Target, a DUF4262 domain-containing protein from Bradyrhizobium (possibly a single domain of it): MFRDFEWPIAQEEADEALLRNIRERGCHILTGGGDNENPPYAFSVGLALNYAQAEIIVFGMAPLQAARAIDTVCSRATFGKKFIDGDISSDVIPGRKACFVEVPVEFYEKYLGAALWFYQNWPEPFPCLQLVWSDSEGRFPWEAGFDPALRKDQPILRGVS

Starting nanobody: QVKLEESGGGSVQAGGSLRLSCAASGHTFSNYAMGWFRQVPGKEREGVARIYISDGDTWYADSVRDRFTISQDNAKNTVYLQMNSLKLEDTAIYYCTLVDLSGIGSDNNNVVWGQGTQVTVSS

Structure prediction before any mutation:
Amino acid sequence: MFRDFEWPIAQEEADEALLRNIRERGCHILTGGGDNENPPYAFSVGLALNYAQAEIIVFGMAPLQAARAIDTVCSRATFGKKFIDGDISSDVIPGRKACFVEVPVEFYEKYLGAALWFYQNWPEPFPCLQLVWSDSEGRFPWEAGFDPALRKDQPILRGVS
Amino acid sequence: QVKLEESGGGSVQAGGSLRLSCAASGHTFSNYAMGWFRQVPGKEREGVARIYISDGDTWYADSVRDRFTISQDNAKNTVYLQMNSLKLEDTAIYYCTLVDLSGIGSDNNNVVWGQGTQVTVSS
Repeated sequence: MFRDFEWPIAQEEADEALLRNIRERGCHILTGGGDNENPPYAFSVGLALNYAQAEIIVFGMAPLQAARAIDTVCSRATFGKKFIDGDISSDVIPGRKACFVEVPVEFYEKYLGAALWFYQNWPEPFPCLQLVWSDSEGRFPWEAGFDPALRKDQPILRGVS
Repeated sequence: QVKLEESGGGSVQAGGSLRLSCAASGHTFSNYAMGWFRQVPGKEREGVARIYISDGDTWYADSVRDRFTISQDNAKNTVYLQMNSLKLEDTAIYYCTLVDLSGIGSDNNNVVWGQGTQVTVSS
């Protein structure tokens, strides 16, 4: 580690699991949503610390697919591959294009509570990218022809007012 | 009590080949990945190859793409890393890993590491 970052002290078993996975796996993965207010989502904690890779959030995927996508980003980061805002990849989500889109900090409390806890002593807001998946025609939600019904499954946080 | 048993490491001259094996036991996970990391002493561990067991999808580090191949034998719960055209920079300790992806959204995000096997490439 090249940082003087002081890790928070675990207060419960969930904290211990998060800290262990960040130390041993490289990141911890959490889920949320799937309720009346939010579509299902998953996000990472630990990529910024371990690899200088923005944390990842992804919406509208089944838990197994989300875990796989985030695990792929984590694995690429261990080799020094870095994804930044605007990057497009065709191998993070099998059979789909994905675009990495910066997440505005005002959404962190709504979606990224465990990351806020872990990074509480970090001197700056940790970076986060939304992994935005394409439809079967390779279109992103902001492109003409994207199915409007699919937009509610995948809110684009940068564009939400 | 998931166990990973690694084998196949050793010494080889540059340009040669080695095949690593990793057998997994003691789990009933429905969604998991296996793979290989490597570490040169004094450096960070780096990912080498990964396979998603349920569909056989694979991923490779750019430095080993087209030279290394990861594969699985589901009947033996074993993954293999075929390493061809070995270079001096491939010298490292190679660790097998298993990551349980079925527990996402719980405290049970589990990673298992093998004990590591030395690969040494000499000129």

The site lay mainly on the target's helical residues 17–25 and 63–79 and strand residues 28–31. The nanobody's CDR2 faced target Arg68 and Asp71, while CDR3 reached the strand and the region around target Arg25. All structures and outcomes here come from computed interface assessments, not from measurements. Numbering is sequential along each chain, and every replacement is in the nanobody.

## Candidate 1: Asn109Trp

In CDR3, Asn109 hydrogen-bonded to target Asn21, His28 and the Ile29 backbone. Tryptophan ranked worse. No reliable pose emerged, plausibly because a bulky ring could not reproduce the small amide's bonds.

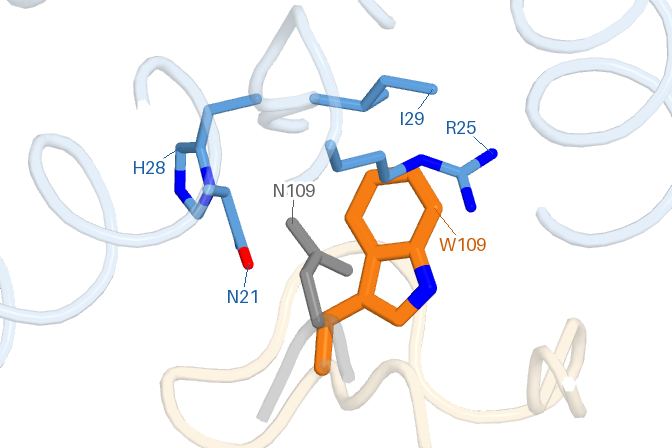
Asn109Trp beside target Asn21, Arg25, His28 and Ile29, with the old side chain gray, the new one orange and target residues blue. Only one of the repeated predictions is pictured each time, with dashes for its possible hydrogen bonds; the text goes by what most predictions agree on, which may be fewer bonds.

## Candidate 2: Asp55Ser

Asp55 in CDR2 formed a salt bridge with target Arg68. With serine the ranking was essentially unchanged, and the baseline stayed. Serine only grazed Arg68, but nanobody Asp57 also paired with that arginine, perhaps making the lost bridge dispensable.

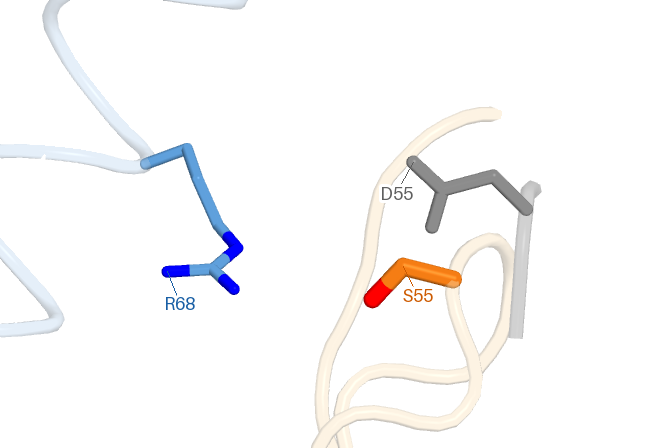
Asp55Ser with target Arg68.

## Candidate 3: Asn109Leu

Leucine replaced the amide that bonded to target His28 and the Ile29 backbone. This candidate ranked worse, and its placement was uncertain. Leucine is close to asparagine in size but has no polar side-chain atoms, suggesting that hydrogen bonding mattered here.

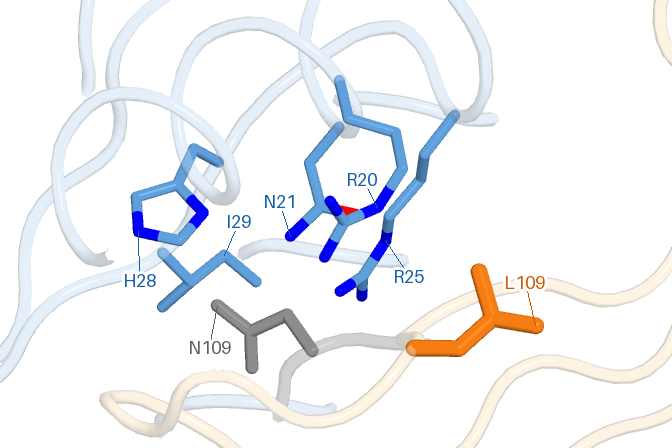
Asn109Leu laid onto the earlier pose, near target Arg20, Asn21, Arg25, His28 and Ile29.

## Candidate 4: Asn31Asp

Asn31 in CDR1 rested against target Leu64. Aspartate ranked worse than the baseline and left the pose unresolved. The shape hardly changed, so the likely cost was a charge placed against a hydrophobic side chain.

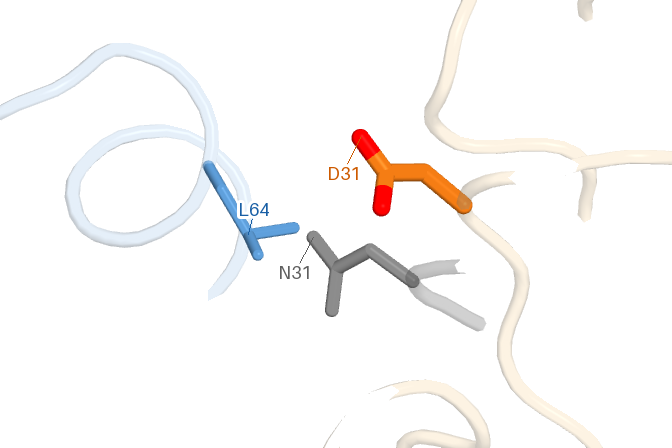
Asn31Asp with target Leu64.

## Candidate 5: Ile104Tyr

Ile104 in CDR3 sat among target Ile29, Thr31, Pro63 and Ala67. Tyrosine ranked worse, with no dependable docking. This largely nonpolar recess probably lacked room for the ring.

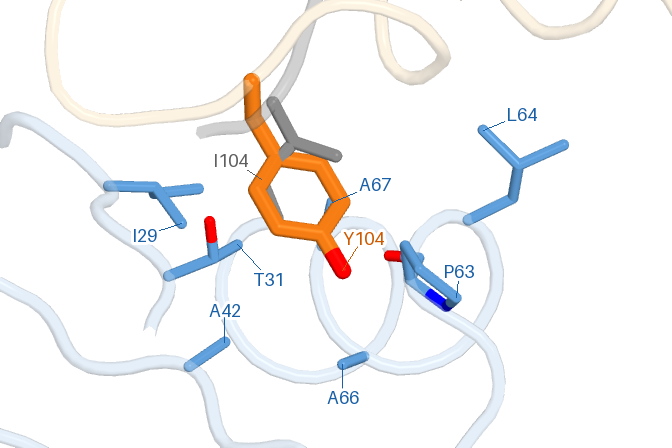
Ile104Tyr among target residues including Ile29, Thr31, Pro63 and Ala67.

## Candidate 6: Arg50Ser

Arg50 in CDR2 made a salt bridge with target Asp71 and a hydrogen bond to target Ser75. The serine version ranked worse and could not be placed with confidence. A short, neutral side chain presumably left Asp71 without its countercharge.

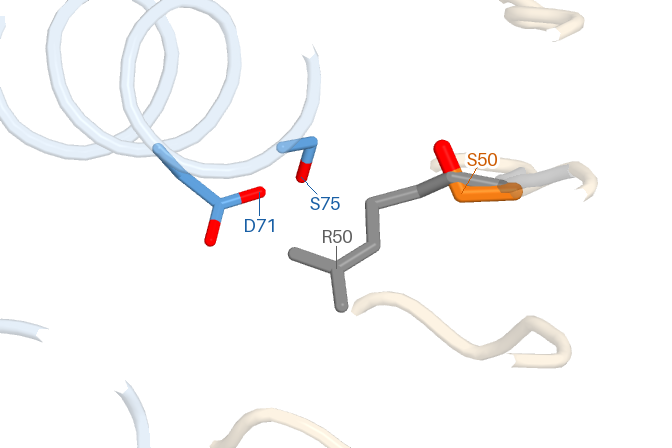
Arg50Ser laid onto the earlier pose, with target Asp71 and Ser75.

## Candidate 7: Ile104Val

This replacement took one carbon from the side chain lying against target Ile29, Thr31, Pro63 and Ala67. It ranked better and became the baseline. Valine kept all those neighbors except Pro63. Taken with the tyrosine result, this suggested a tight recess suited to a compact hydrophobic residue.

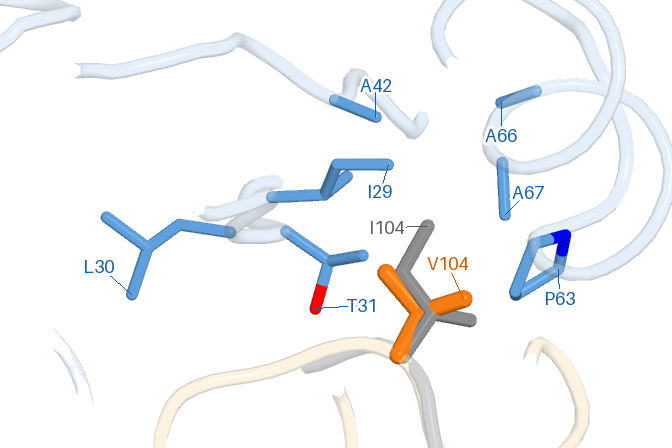
Ile104Val among target residues including Ile29, Thr31, Pro63 and Ala67.

## Candidate 8: Asn109Thr

In the Val104 baseline, Asn109 still hydrogen-bonded to the target's Ile29 backbone. Threonine ranked worse, without a trustworthy pose. Since tryptophan and leucine had also lost ground, the position seemed to need the amide's particular reach and geometry, beyond polarity alone.

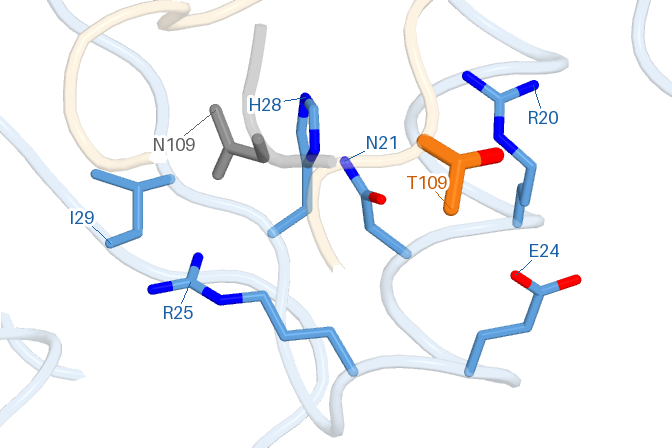
Asn109Thr laid onto the earlier pose, near target residues including Asn21, His28 and Ile29.

## Candidate 9: Trp59Asn

Trp59 in CDR2 lay against target Thr72, Arg76 and Asp91. Asparagine ranked far better and joined Val104 in the baseline. It touched target Phe79 instead. The large indole may have fitted poorly among those polar neighbors, although the contacts alone did not explain so large a gain.

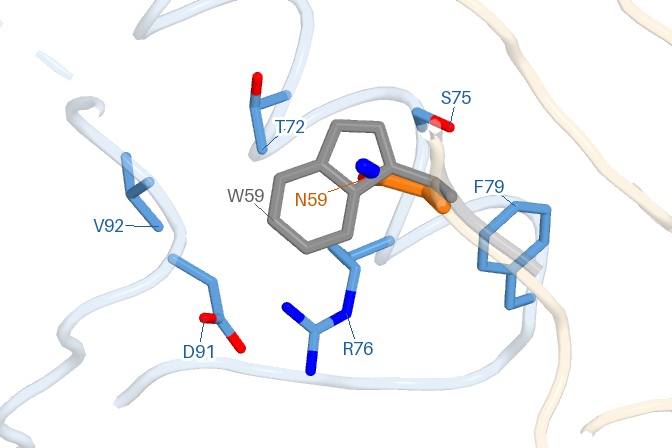
Trp59Asn near target residues including Thr72, Arg76, Phe79 and Asp91.

## Candidate 10: Val99Lys

Val99 in CDR3 leaned on target Arg25. With lysine the design ranked far worse, and no credible arrangement was found. A longer, positive side chain next to arginine probably brought both crowding and repulsion.

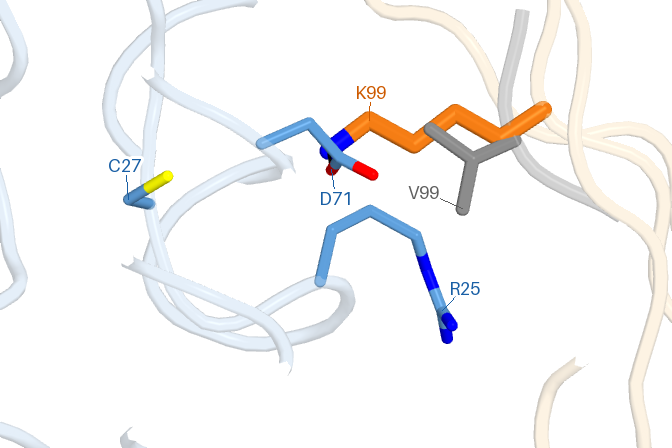
Val99Lys with target Arg25, Cys27 and Asp71.

## Candidate 11: Val99Trp

Tryptophan took the place of the same valine beside target Arg25. It ranked far worse than the baseline. The ring still met Arg25, but hydrogen bonds from framework Gly47 and Trp113 to the backbones of target Thr78 and Glu24, respectively, disappeared. Extra bulk, shared with lysine, likely displaced the nanobody.

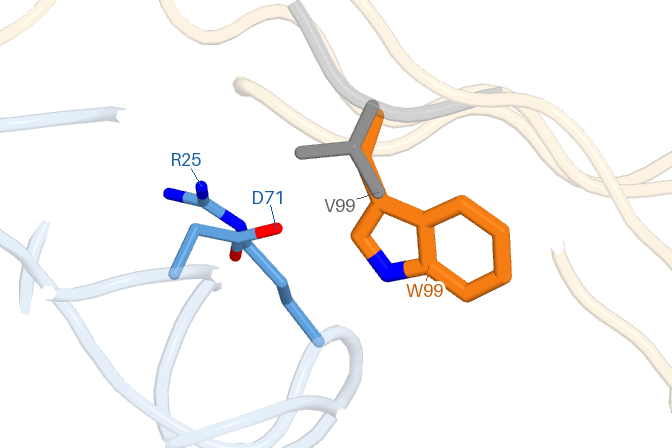
Val99Trp with target Arg25 and Asp71.

## Candidate 12: Tyr52Phe

Tyr52 in CDR2 contacted target Arg68 and hydrogen-bonded to target Asp71 and Thr72. Removing its hydroxyl gave a candidate that ranked far worse. Phenylalanine kept only the Arg68 contact, and nanobody Gly105 lost its backbone bond to target Ile29. The hydroxyl apparently anchored CDR2 and helped position the rest of the interface.

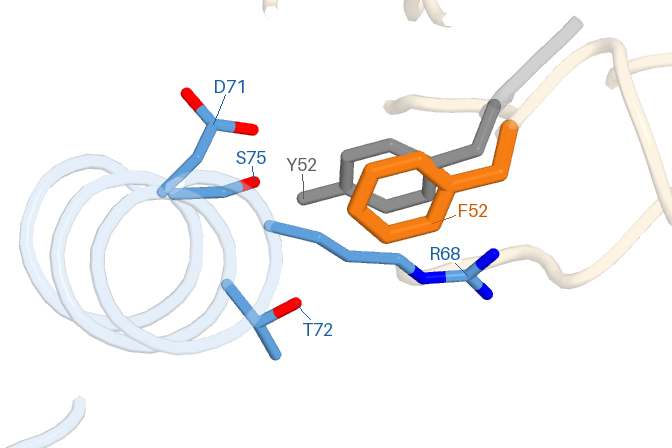
Tyr52Phe with target Arg68, Asp71, Thr72 and Ser75.

## Candidate 13: Arg50Ala

Arg50 still paired with target Asp71 and touched target Ser75. Alanine ranked far worse. It contacted target Phe79, while nanobody Asp57 switched from target Arg68 to Arg76. Nanobody Tyr52 lost a bond to target Thr72 and gained one to the Asp71 backbone, and the bond from nanobody Gly47 to target Thr78 vanished. As with serine, losing the salt bridge seemed to unsettle the pose.

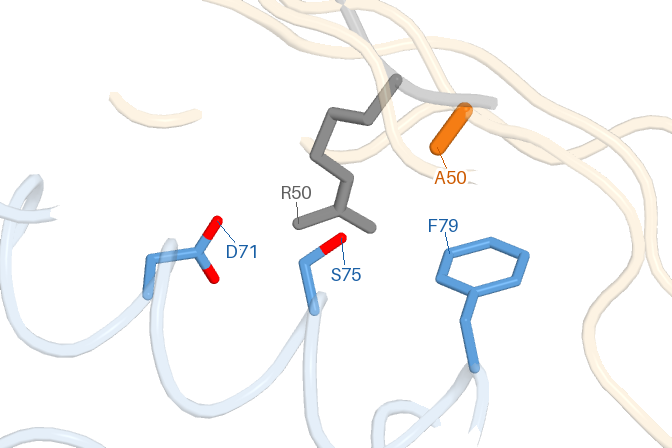
Arg50Ala with target Asp71, Ser75 and Phe79.

## Candidate 14: Gly105Trp

Gly105 in CDR3 shared a backbone hydrogen bond with target Ile29. The tryptophan candidate ranked far worse. Its ring met target Thr31 and Pro63, and the backbone bond was gone. Those new contacts apparently did not repay the cost of accommodating an indole.

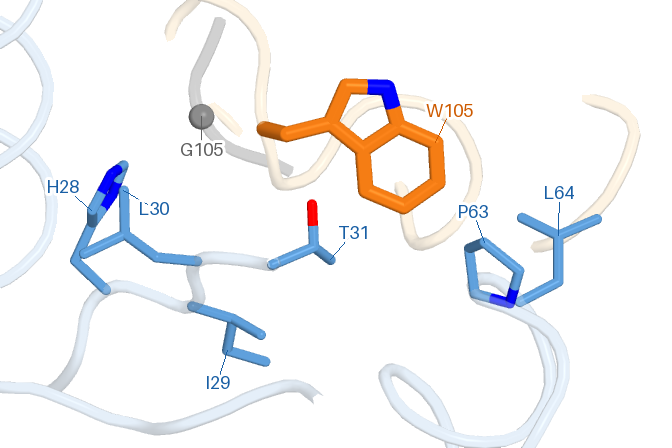
Gly105Trp near target residues including Ile29, Thr31 and Pro63.

## Candidate 15: Gly105Tyr

Tyrosine replaced the same glycine, whose backbone bonded to target Ile29. It ranked better and was carried forward. This ring also gave up the backbone bond, but settled against target Pro63 and Leu64. Nanobody Leu101 gained contact with target Arg68, while Val104 lost contact with target Ile29. The contrast with tryptophan suggested that the ring's fit on this hydrophobic patch mattered more than the lost bond.

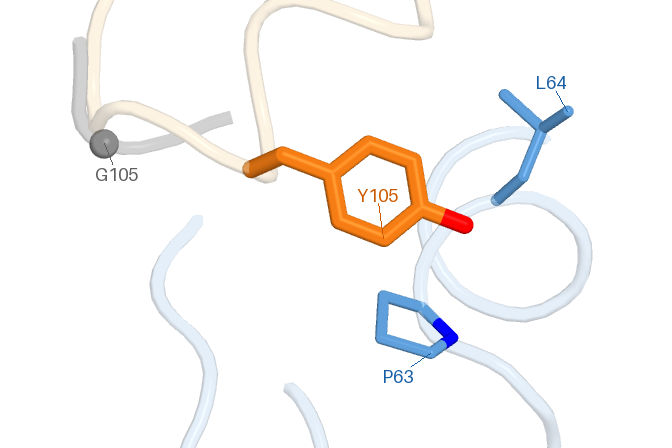
Gly105Tyr with target Pro63 and Leu64, the old nanobody laid onto the new pose.

## The resulting design

The best design combined Trp59Asn + Ile104Val + Gly105Tyr. It ranked far better than the start, and its interface was predicted with confidence.

Final sequence: QVKLEESGGGSVQAGGSLRLSCAASGHTFSNYAMGWFRQVPGKEREGVARIYISDGDTNYADSVRDRFTISQDNAKNTVYLQMNSLKLEDTAIYYCTLVDLSGVYSDNNNVVWGQGTQVTVSS

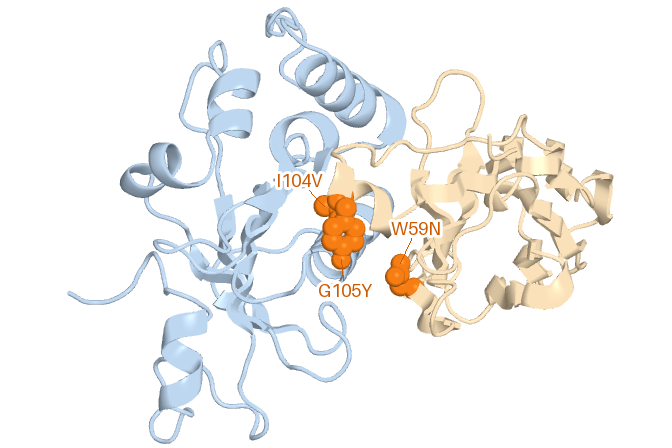
The whole final complex, with the target pale blue, the nanobody pale orange and side chains that differ from the start as orange spheres.

## What the predictions favored

The modelled interface depended on precise polar anchors. Nanobody Arg50 supplied a long, positive side chain for target Asp71, Tyr52 a hydroxyl for target Asp71 and Thr72, and Asn109 an amide for target His28 and the Ile29 backbone. The Asp55 salt bridge appeared optional with Asp57 present.

Elsewhere the predictions favored a close match in size: valine at nanobody position 99 beside target Arg25, valine at 104 by target Ala67, asparagine at 59 near target Ser75 and Phe79, and tyrosine at 105 over target Pro63 and Leu64. They argued against removing the anchors, placing a negative charge at 31, enlarging 99 or 104, and using tryptophan at 59 or 105.